The target is large ribosomal subunit protein bL9 from the Patescibacteria group: MKVILMADVKDLGKEGEIIEVSDGHARNFLFPQNLAVAATADSLKKKSEKEAALTRKEHKEMSIAGDLAASLEGFELVIQEKVSDGGVLYAAVTGKTIADALKKEGYKIDTEWVELAHALKEPGECTVCISLPHGFEAEIKVIIEPK

The starting binder is a nanobody, numbered sequentially along its chain: QVQLQESGGGLVQAGGSLRLSCAASERLLNIFAMGWFRQGPGKEREFAAAILWASGYTYYADSVKGRFTISRDNDKNTVYLQMNSLKPDDTAVYYCAAQRGTRKDFPTEPSEYQYWGQGTQVTVSS

Backbone model:
């Protein structure tokens, strides 16, 4: 009989796979342990509906991330900070600083998405990558001006 | 700064159609989504429809789904709302809005939008 696996089963397959097994194996092992259900018209329809729902959610998430990347791409973010006589910022510009400044501009992004290996300690201009979900990226231009 | 201007409002008989337009005064640089909100007499401003600017992905309130269609023309920096099968309950001031970006799945809250038009009146008579 055909069954839908409800969990990963060693030597049979992964959760969600439709496999053929002996009737005895299904009834005496798989069904009692909730490792599989019979592949009936109803269970196959439910599986298909669940898969379609996950696909719609993933497509929505990718569209949102892609549109956010497009909105961010090439954005010029001006940050004004006090500078010492030695040309060093009194307050270094961090990923959190950049995320907070983006929030003031209307962007609601996670601080962890800002790729910044070292805090910025001097006035100037640099390109900063924002790593978004689903492999999307945007590059913004961060302009640090003396205050 | 982005400025939004609505047009296309007016008086229409129930069952009729109107097409609203919203043009940006300059460029829609760095915009994530545009949408339409409406405020009926004595009611709070409510979501009607939104479109993600780059992808064209659309969102609708349940009350307008199947009757209203949002679209955009990137070259003209314009968003449209085609309203069909209009009902007296659709009478409201319709506002165009734009936002830069959000982590949320669905940009349906007025507080998530930074730029607003002045509104255009739509009146549906029975």
């Amino acid at each position: 009989m055909k069954v839908i696996l409800m969990a990963d089963v060693k030597d049979l397959g992964k959760e969600g796979e439709i496999i053929e097994v002996s009737d005895g194996h299904a009834r005496n092992f798989l069904f009692p342990q909730n490792l599989a259900v019979a592949a009936t018209a109803d269970s196959l329809k439910k599986k298909s509906e669940k898969e379609a729902a996950l696909t719609r959610k993933e497509h929505k998430e990718m569209s949102i991330a892609g549109d956010l990347a497009a909105s961010l791409e090439g954005f010029e973010l001006v940050i004004q900070e006090k500078v010492s006589d030695g040309g060093v910022l009194y307050a270094a510009v961090t990923g959190k600083t950049i995320a907070d400044a983006l929030k003031k501009e209307g962007y609601k992004i996670d601080t962890e998405w800002v790729e910044l290996a070292h805090a910025l300690k001097e006035p100037g201009e640099c390109t900063v990558c924002i790593s978004l979900p689903h492999g999307f990226e945007a590059e913004i231009k961060v302009i640090i001006e003396p205050k | 700064q982005v400025q939004l201007q609505e047009s296309g409002g007016g008086l229409v008989q129930a069952g009729g159609s109107l097409r609203l337009s919203c043009a940006a005064s300059e460029r829609l640089l760095n915009i994530f989504a545009m949408g339409w909100f409406r405020q009926g007499p004595g009611k709070e401003r409510e979501f009607a429809a939104a479109i993600l600017w780059a992808s064209g992905y659309t969102y609708y309130a349940d009350s307008v789904k199947g009757r209203f269609t949002i679209s955009r023309d990137n070259d003209k920096n314009t968003v449209y709302l085609q309203m069909n099968s209009l009902k007296p309950d659709d009478t409201a001031v319709y506002y165009c809005a734009a936002q830069r970006g959000t982590r949320k799945d669905f940009p349906t809250e007025p507080s998530e939008y930074q730029y607003w038009g002045q509104g255009t009146q739509v009146t549906v008579s029975s």

Every structure and binding outcome here is a computer prediction, and none comes from an experiment.

What happens if the nanobody takes the mutations I31E and Y57F? Its I31, in CDR1, only grazes the target's S71, and its Y57, in CDR2, brushes the target's H59 and S63.

Prediction: This design ranks far worse and has no reliable binding pose, so the starting sequence remains the template, the best design so far and the base for further mutations. Such faint original contacts do not explain the drop.

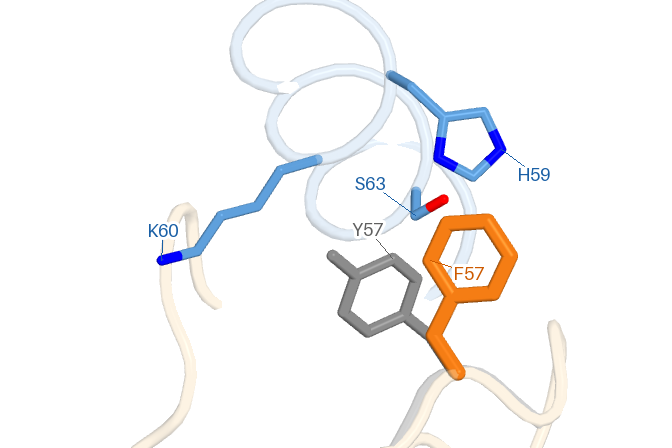
Y57F overlaid on the template's pose near target H59, K60 and S63, with the old side chain gray, the new one orange and target residues blue. The close-ups each come from a single predicted structure, whose polar contacts are dashed; a bond that most other predictions lack is treated as absent in the text.

What about I31S together with Y59W? The binder's I31 sits lightly against target S71, while its Y59, in CDR2, rests on target K60.

Prediction: Computed binding goes down sharply, and the nanobody cannot be placed with confidence. Both designs so far make position 31 polar, so isoleucine may help shape CDR1, though either partner mutation could be responsible.

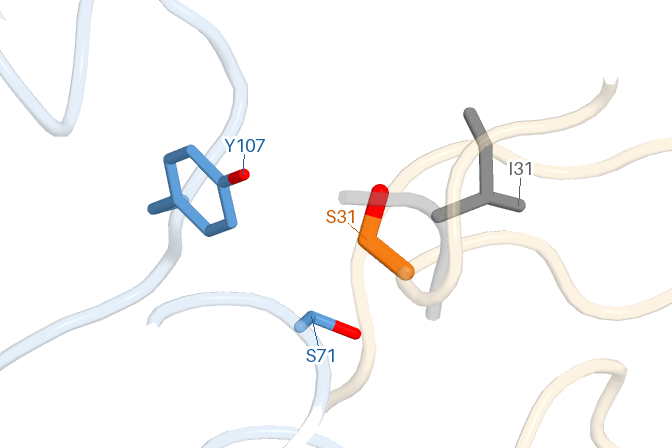
I31S beside target S71 and Y107.

How do N30Q and G101Y fare? In CDR1, N30 hydrogen-bonds with target S71, E73 and Y107 and leans on F75. In CDR3, G101 forms a backbone-to-backbone hydrogen bond with target K108.

Prediction: The result is a much poorer predicted binder, with no dependable pose. Glycine lets backbones approach closely, and a tyrosine ring may obstruct that approach.

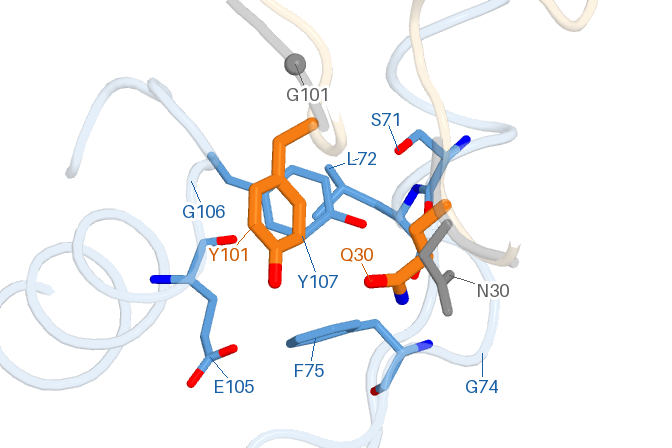
N30Q and G101Y overlaid on the template's pose near target S71, F75, G106 and Y107.

What do S55Q and F106Y do? S55, in CDR2, hydrogen-bonds to target D67 through both backbone and side chain, while F106, in CDR3, just reaches target K60.

Prediction: Predicted affinity falls steeply, leaving the binding geometry uncertain. Serine's short hydroxyl seems well placed for the aspartate, and glutamine may not reproduce that bond.

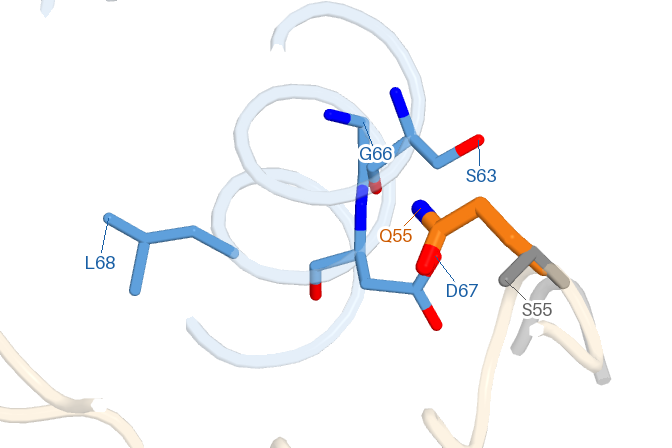
S55Q overlaid on the template's pose near target S63, G66 and D67.

How does the binder respond to L52Q and R100T? Its L52, in CDR2, lies against target D67. Its R100, in CDR3, stretches across target F75, G106 and Y107, bonding to the backbone of E105 and, through its own backbone, to S71.

Prediction: The pair is predicted to weaken binding greatly, and no convincing complex emerges. Arginine offers a long packing surface with a hydrogen-bonding tip, and threonine is probably too short to do both jobs.

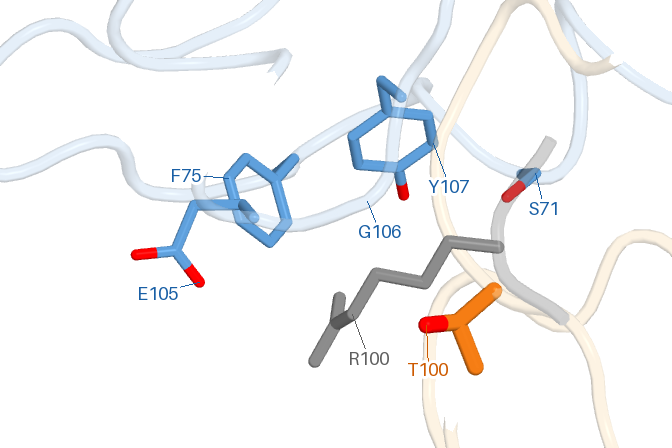
R100T overlaid on the template's pose near target F75, E105, G106 and Y107.

What comes of N30H with R103A? The binder's N30 bonds with target S71, E73 and Y107. Its R103, in CDR3, covers target K108, I109, D110 and W113, with a backbone bond to K108 and a salt bridge to D110.

Prediction: This design ranks far better and becomes the template. H30 keeps the bonds to target S71, gives up those to E73 and Y107, and sets its ring against G74 and F75. A103 touches only target W113. Elsewhere, binder E112 loses its salt bridge to target K108, but binder D105 gains one to target K60, and binder F106 settles onto target I64. Removing the bulky arginine may let CDR3 sit better against the helix carrying K60 and I64, although neither mutation can be credited alone.

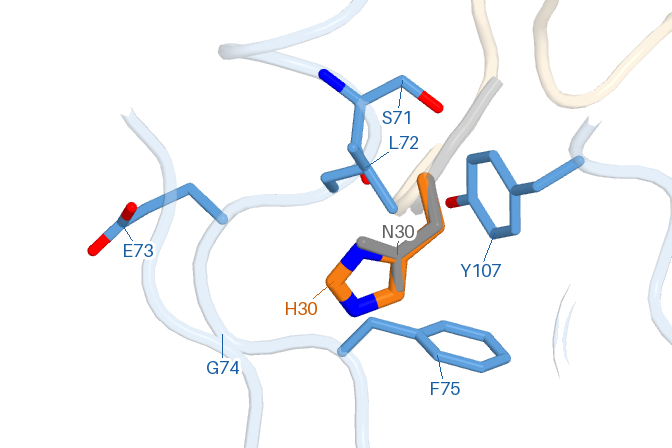
N30H among target S71, E73, G74 and F75.

With H30 and A103 in place, what do S55N and D105S bring? The binder's S55 hydrogen-bonds to target D67, and its D105, in CDR3, pairs with target K60.

Prediction: Computed binding goes far down, with no trustworthy pose. Serine lacks the charge for a salt bridge and asparagine has a different bonding geometry from serine, so two polar links to the same helix may fail together.

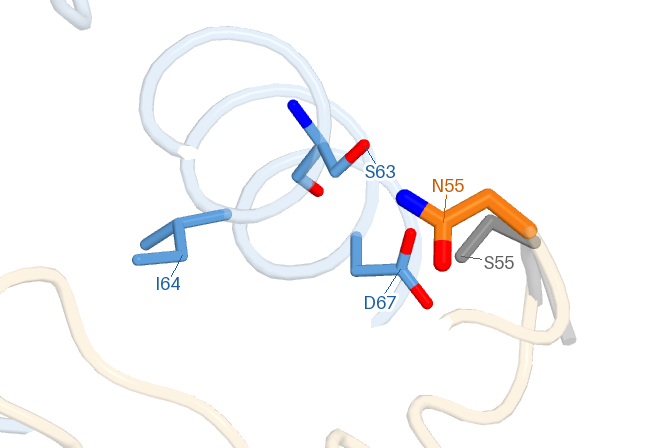
S55N overlaid on the template's pose near target S63, I64 and D67.

What if W53G accompanies R100I? W53, in CDR2, skims target D67, while the binder's R100 spans target F75, G106 and Y107 and bonds to the E105 backbone.

Prediction: This is a far poorer predicted binder, and its position is unresolved. Isoleucine cannot supply arginine's side-chain hydrogen bond, and glycine may loosen CDR2.

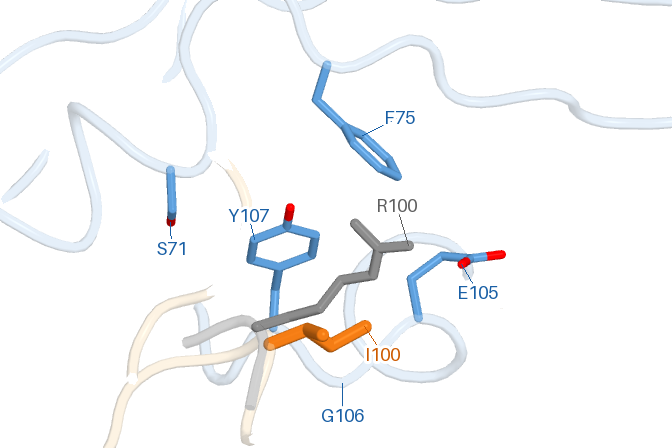
R100I beside target F75, E105, G106 and Y107.

How do two lysines, F32K and D105K, affect the design? F32, in CDR1, nestles against target I64, D67 and L68, and the binder's D105 forms the salt bridge with target K60.

Prediction: Predicted affinity falls a long way, and no clear pose is found. One lysine would bring charge to a largely hydrophobic patch and the other would face a like charge, both plausible penalties.

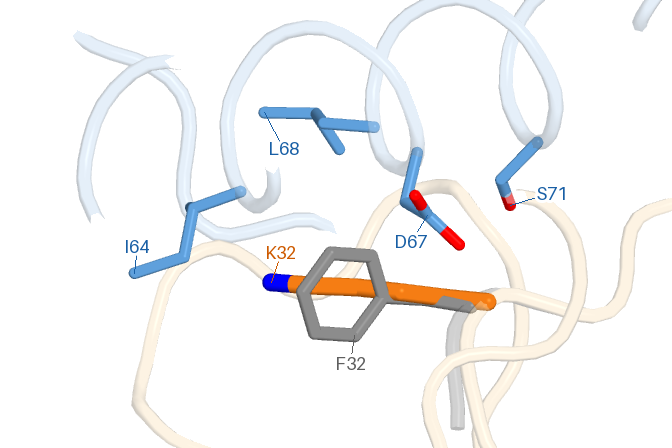
F32K overlaid on the template's pose near target I64, D67 and L68.

Where do Y57P and R100D lead? The binder's Y57 has only glancing contact with target S63, whereas its R100 lies along target F75 and the stretch from E105 to Y107.

Prediction: The design ranks much worse and lacks a credible pose. Aspartate is short and negative, probably a poor match for the backbone oxygen and acidic side chain of target E105. Proline could also distort CDR2.

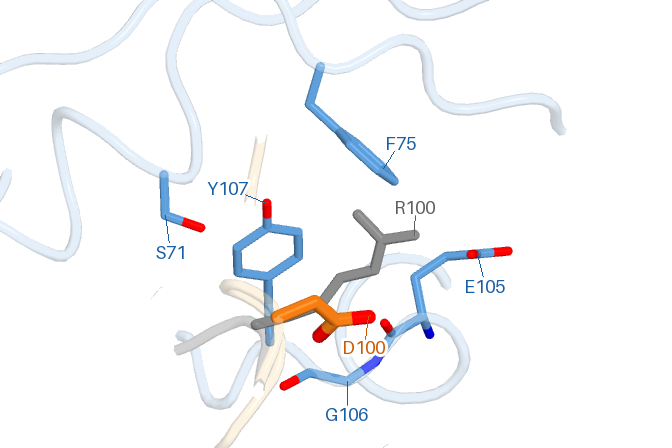
R100D overlaid on the template's pose near target F75, E105 and Y107.

What is the effect of W53F with G101D? The binder's W53 hardly meets target D67, and its G101 pairs with the backbone of target K108.

Prediction: These mutations are predicted to weaken binding severely, and the complex is too uncertain to read. Since W53F keeps an aromatic ring, the likelier cause is the loss of glycine where the backbones meet.

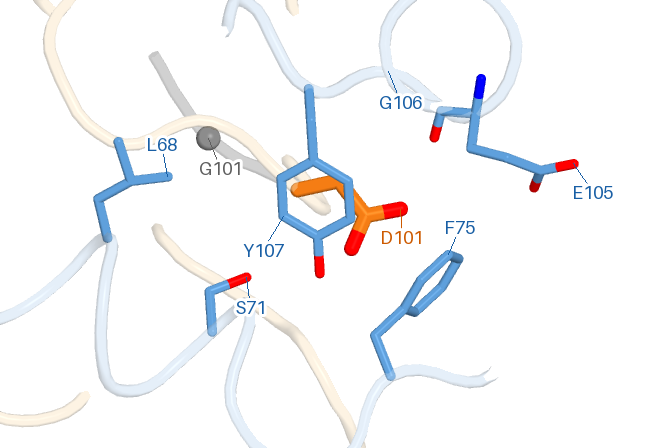
G101D overlaid on the template's pose near target L68, S71, G106 and Y107.

And G101M combined with F106P? In the template, G101 bonds to the backbone of target K108, and F106 rests on target K60 and I64.

Prediction: Computed binding goes down heavily. M101 lies on target F75 and G106 without the K108 bond, and P106 makes no lasting contact. Binder Y57 and Y59 gain contact with target K60, as does binder D105 with target I64, but F32 leaves target L68 and R100 loses its links to target E105 and G106. The interface appears to shift, with new contacts that do not repay the losses.

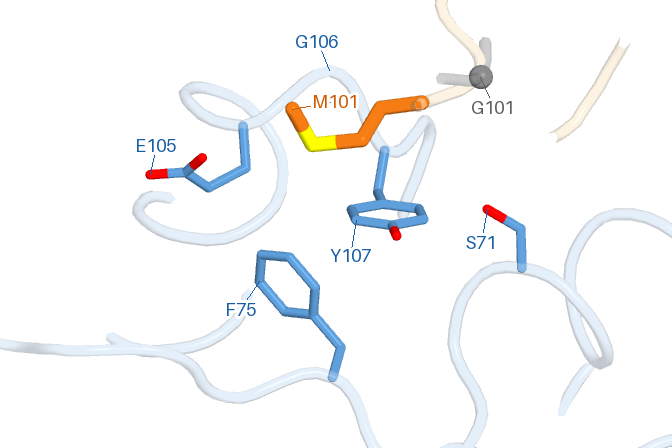
G101M near target F75, G106 and Y107, with the template overlaid on the new pose.

What follows from S55M and F106W? The binder's S55 bonds to target D67 through its hydroxyl and backbone, and its F106 covers target K60 and I64.

Prediction: The design ranks worse. M55 keeps the backbone bond and lies along target S63, G66 and D67, while W106 touches the same residues as phenylalanine did. The added packing may not make up for the missing hydroxyl bond, though the larger ring could also carry a cost.

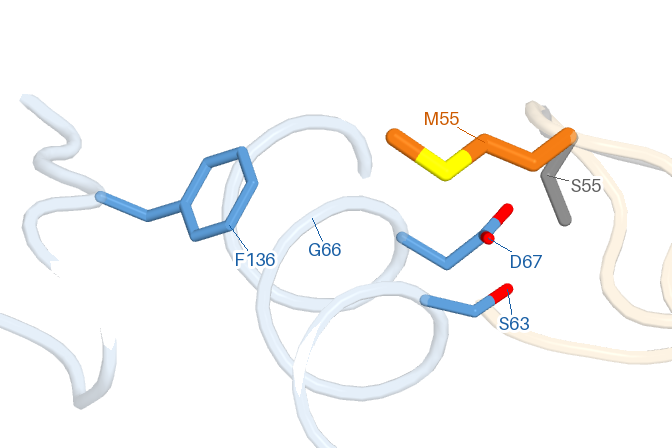
S55M beside target S63, G66 and D67.

What happens when F32S is paired with R100Y? The binder's F32 sets its ring against target I64, D67 and L68. Its R100 runs over target F75, G106 and Y107 and hydrogen-bonds to S71 and the backbone of E105.

Prediction: Computed binding goes down steeply, and the nanobody has no well-defined position on the target. Serine probably leaves the hydrophobic patch at target I64 and L68 uncovered, and tyrosine's rigid ring may be unable to follow the flexible arginine's path to target E105.

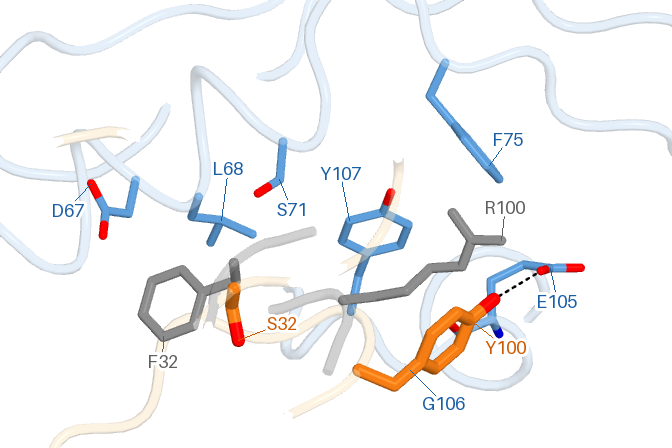
R100Y and F32S among target D67, L68, F75, E105 and Y107.

How does the template take T58A and T102Y? Its T58, in CDR2, has no consistent contact with the target, and its T102, in CDR3, leans on target K108.

Prediction: Predicted affinity falls. Y102 still touches K108, and binder R100 gains a salt bridge to target E105. However, binder G101 loses its backbone bond to K108, and binder R100 and Q114 come off target G106. The bulky ring may nudge CDR3 out of alignment.

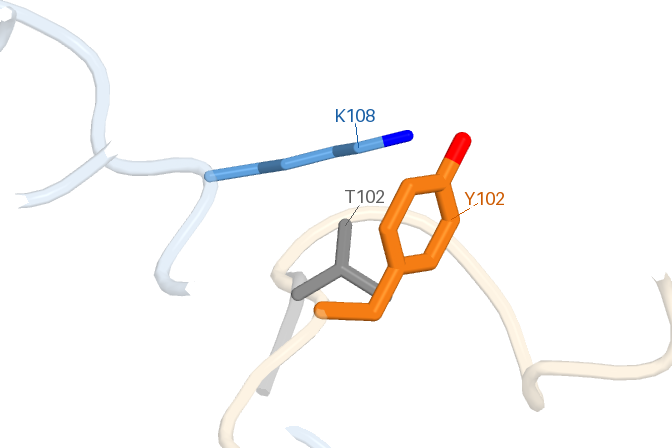
T102Y next to target K108.

What about the neighboring CDR3 mutations T102W and A103V? T102 sits against target K108, and A103 against target W113.

Prediction: Together they make a poorer predicted binder. W102 stays on K108 and V103 reaches target L68 as well as W113, but binder F106 lifts off target K60 and I64. Extra bulk in this part of the loop may displace the residues farther along it.

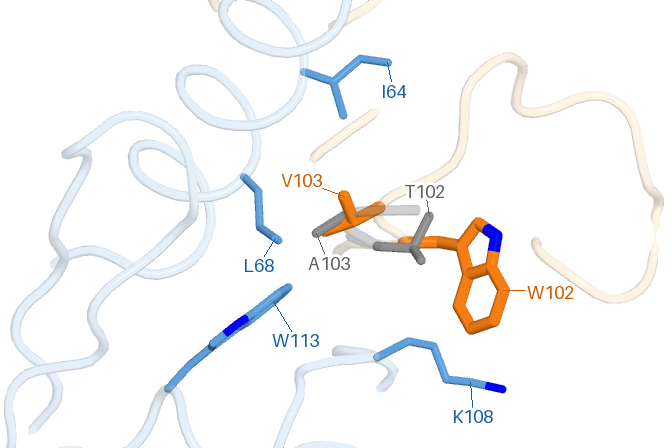
A103V and T102W among target I64, L68, K108 and W113.

What do M34L and K104G change? Neither M34, in CDR1, nor K104, in CDR3, keeps up any contact with the target.

Prediction: Predicted affinity rises, and this design becomes the template. L34 stays out of the interface and G104 only brushes target I64, so direct contacts do not explain the gain. Glycine might ease the turn of CDR3, or leucine might improve the nanobody's internal packing.

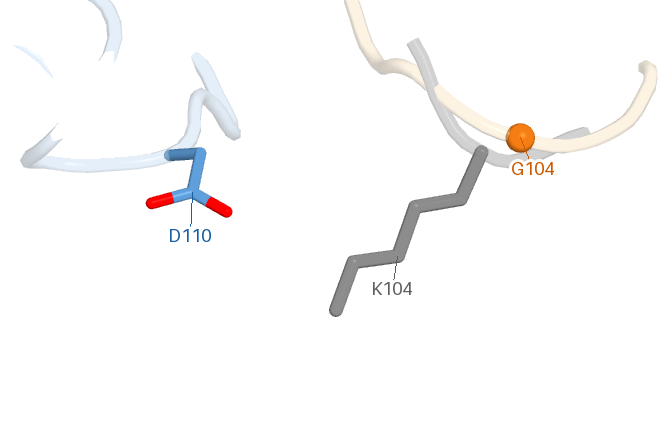
K104G shown with target D110.

With L34 and G104 carried forward, how do F32I and A103R fare? The binder's F32 contacts target I64, D67 and L68. Its A103 touches target W113 and, in this template, bonds to the backbone of K108.

Prediction: The design ranks far worse. I32 keeps target D67 and L68 but misses I64, and R103 merely rests on target K108. Binder H30, G101 and E112 gain bonds to target Y107, G106 and K108, respectively, yet G101 loses its K108 bond and binder F106 leaves target K60 and I64. This fits the idea that a large residue at 103 unseats CDR3, although losing the ring at 32 may matter as much.

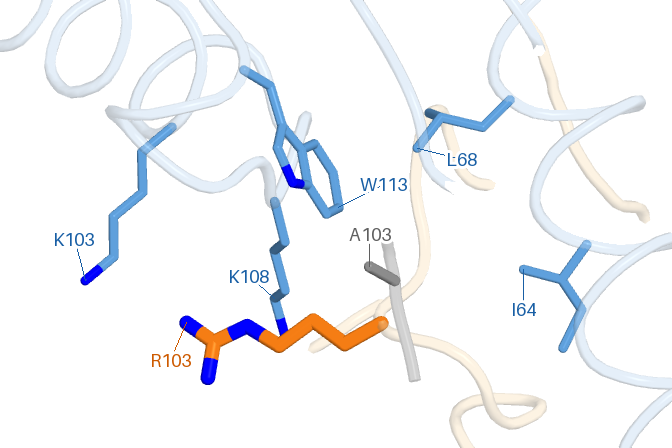
A103R among target I64, L68, K108 and W113.

The best design overall carries N30H, M34L, R103A and K104G. It ranks far better than the starting nanobody, and its interface is modelled with moderate confidence: QVQLQESGGGLVQAGGSLRLSCAASERLLHIFALGWFRQGPGKEREFAAAILWASGYTYYADSVKGRFTISRDNDKNTVYLQMNSLKPDDTAVYYCAAQRGTAGDFPTEPSEYQYWGQGTQVTVSS

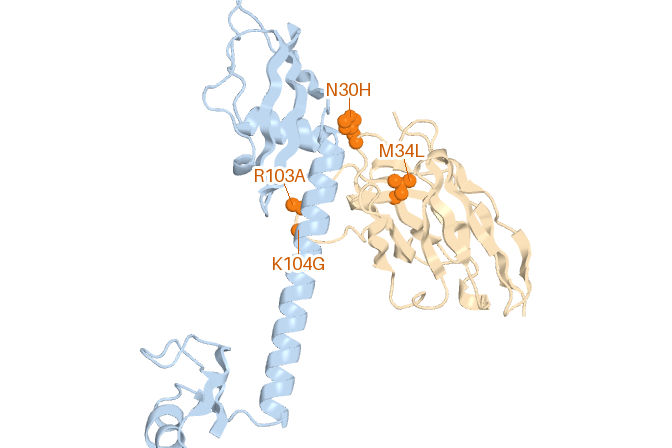
The whole final complex, with the target pale blue, the binder pale orange and side chains that differ from the start as orange spheres.

The predictions favor a binder that holds both the target's helical face from K60 to S71 and the nearby loops around F75 and K108. Because the mutations come in pairs, the preferences at single positions are inferences. Along the helix, they point to phenylalanines at binder positions 32 and 106 around target I64, a serine at 55 to hydrogen-bond with target D67, and an aspartate at 105 opposite target K60. At the loops, they favor a histidine at 30 against target G74 and F75, and an arginine at 100 that both packs and reaches the backbone of target E105.

From binder position 101 to 104, small residues do best: glycine at 101 for backbone pairing with target K108, threonine at 102, alanine at 103 against target W113, and perhaps glycine at 104. The predictions argue against adding bulk to that stretch, replacing binder R100 or S55, making positions 31 or 32 polar, or removing the negative charge at 105.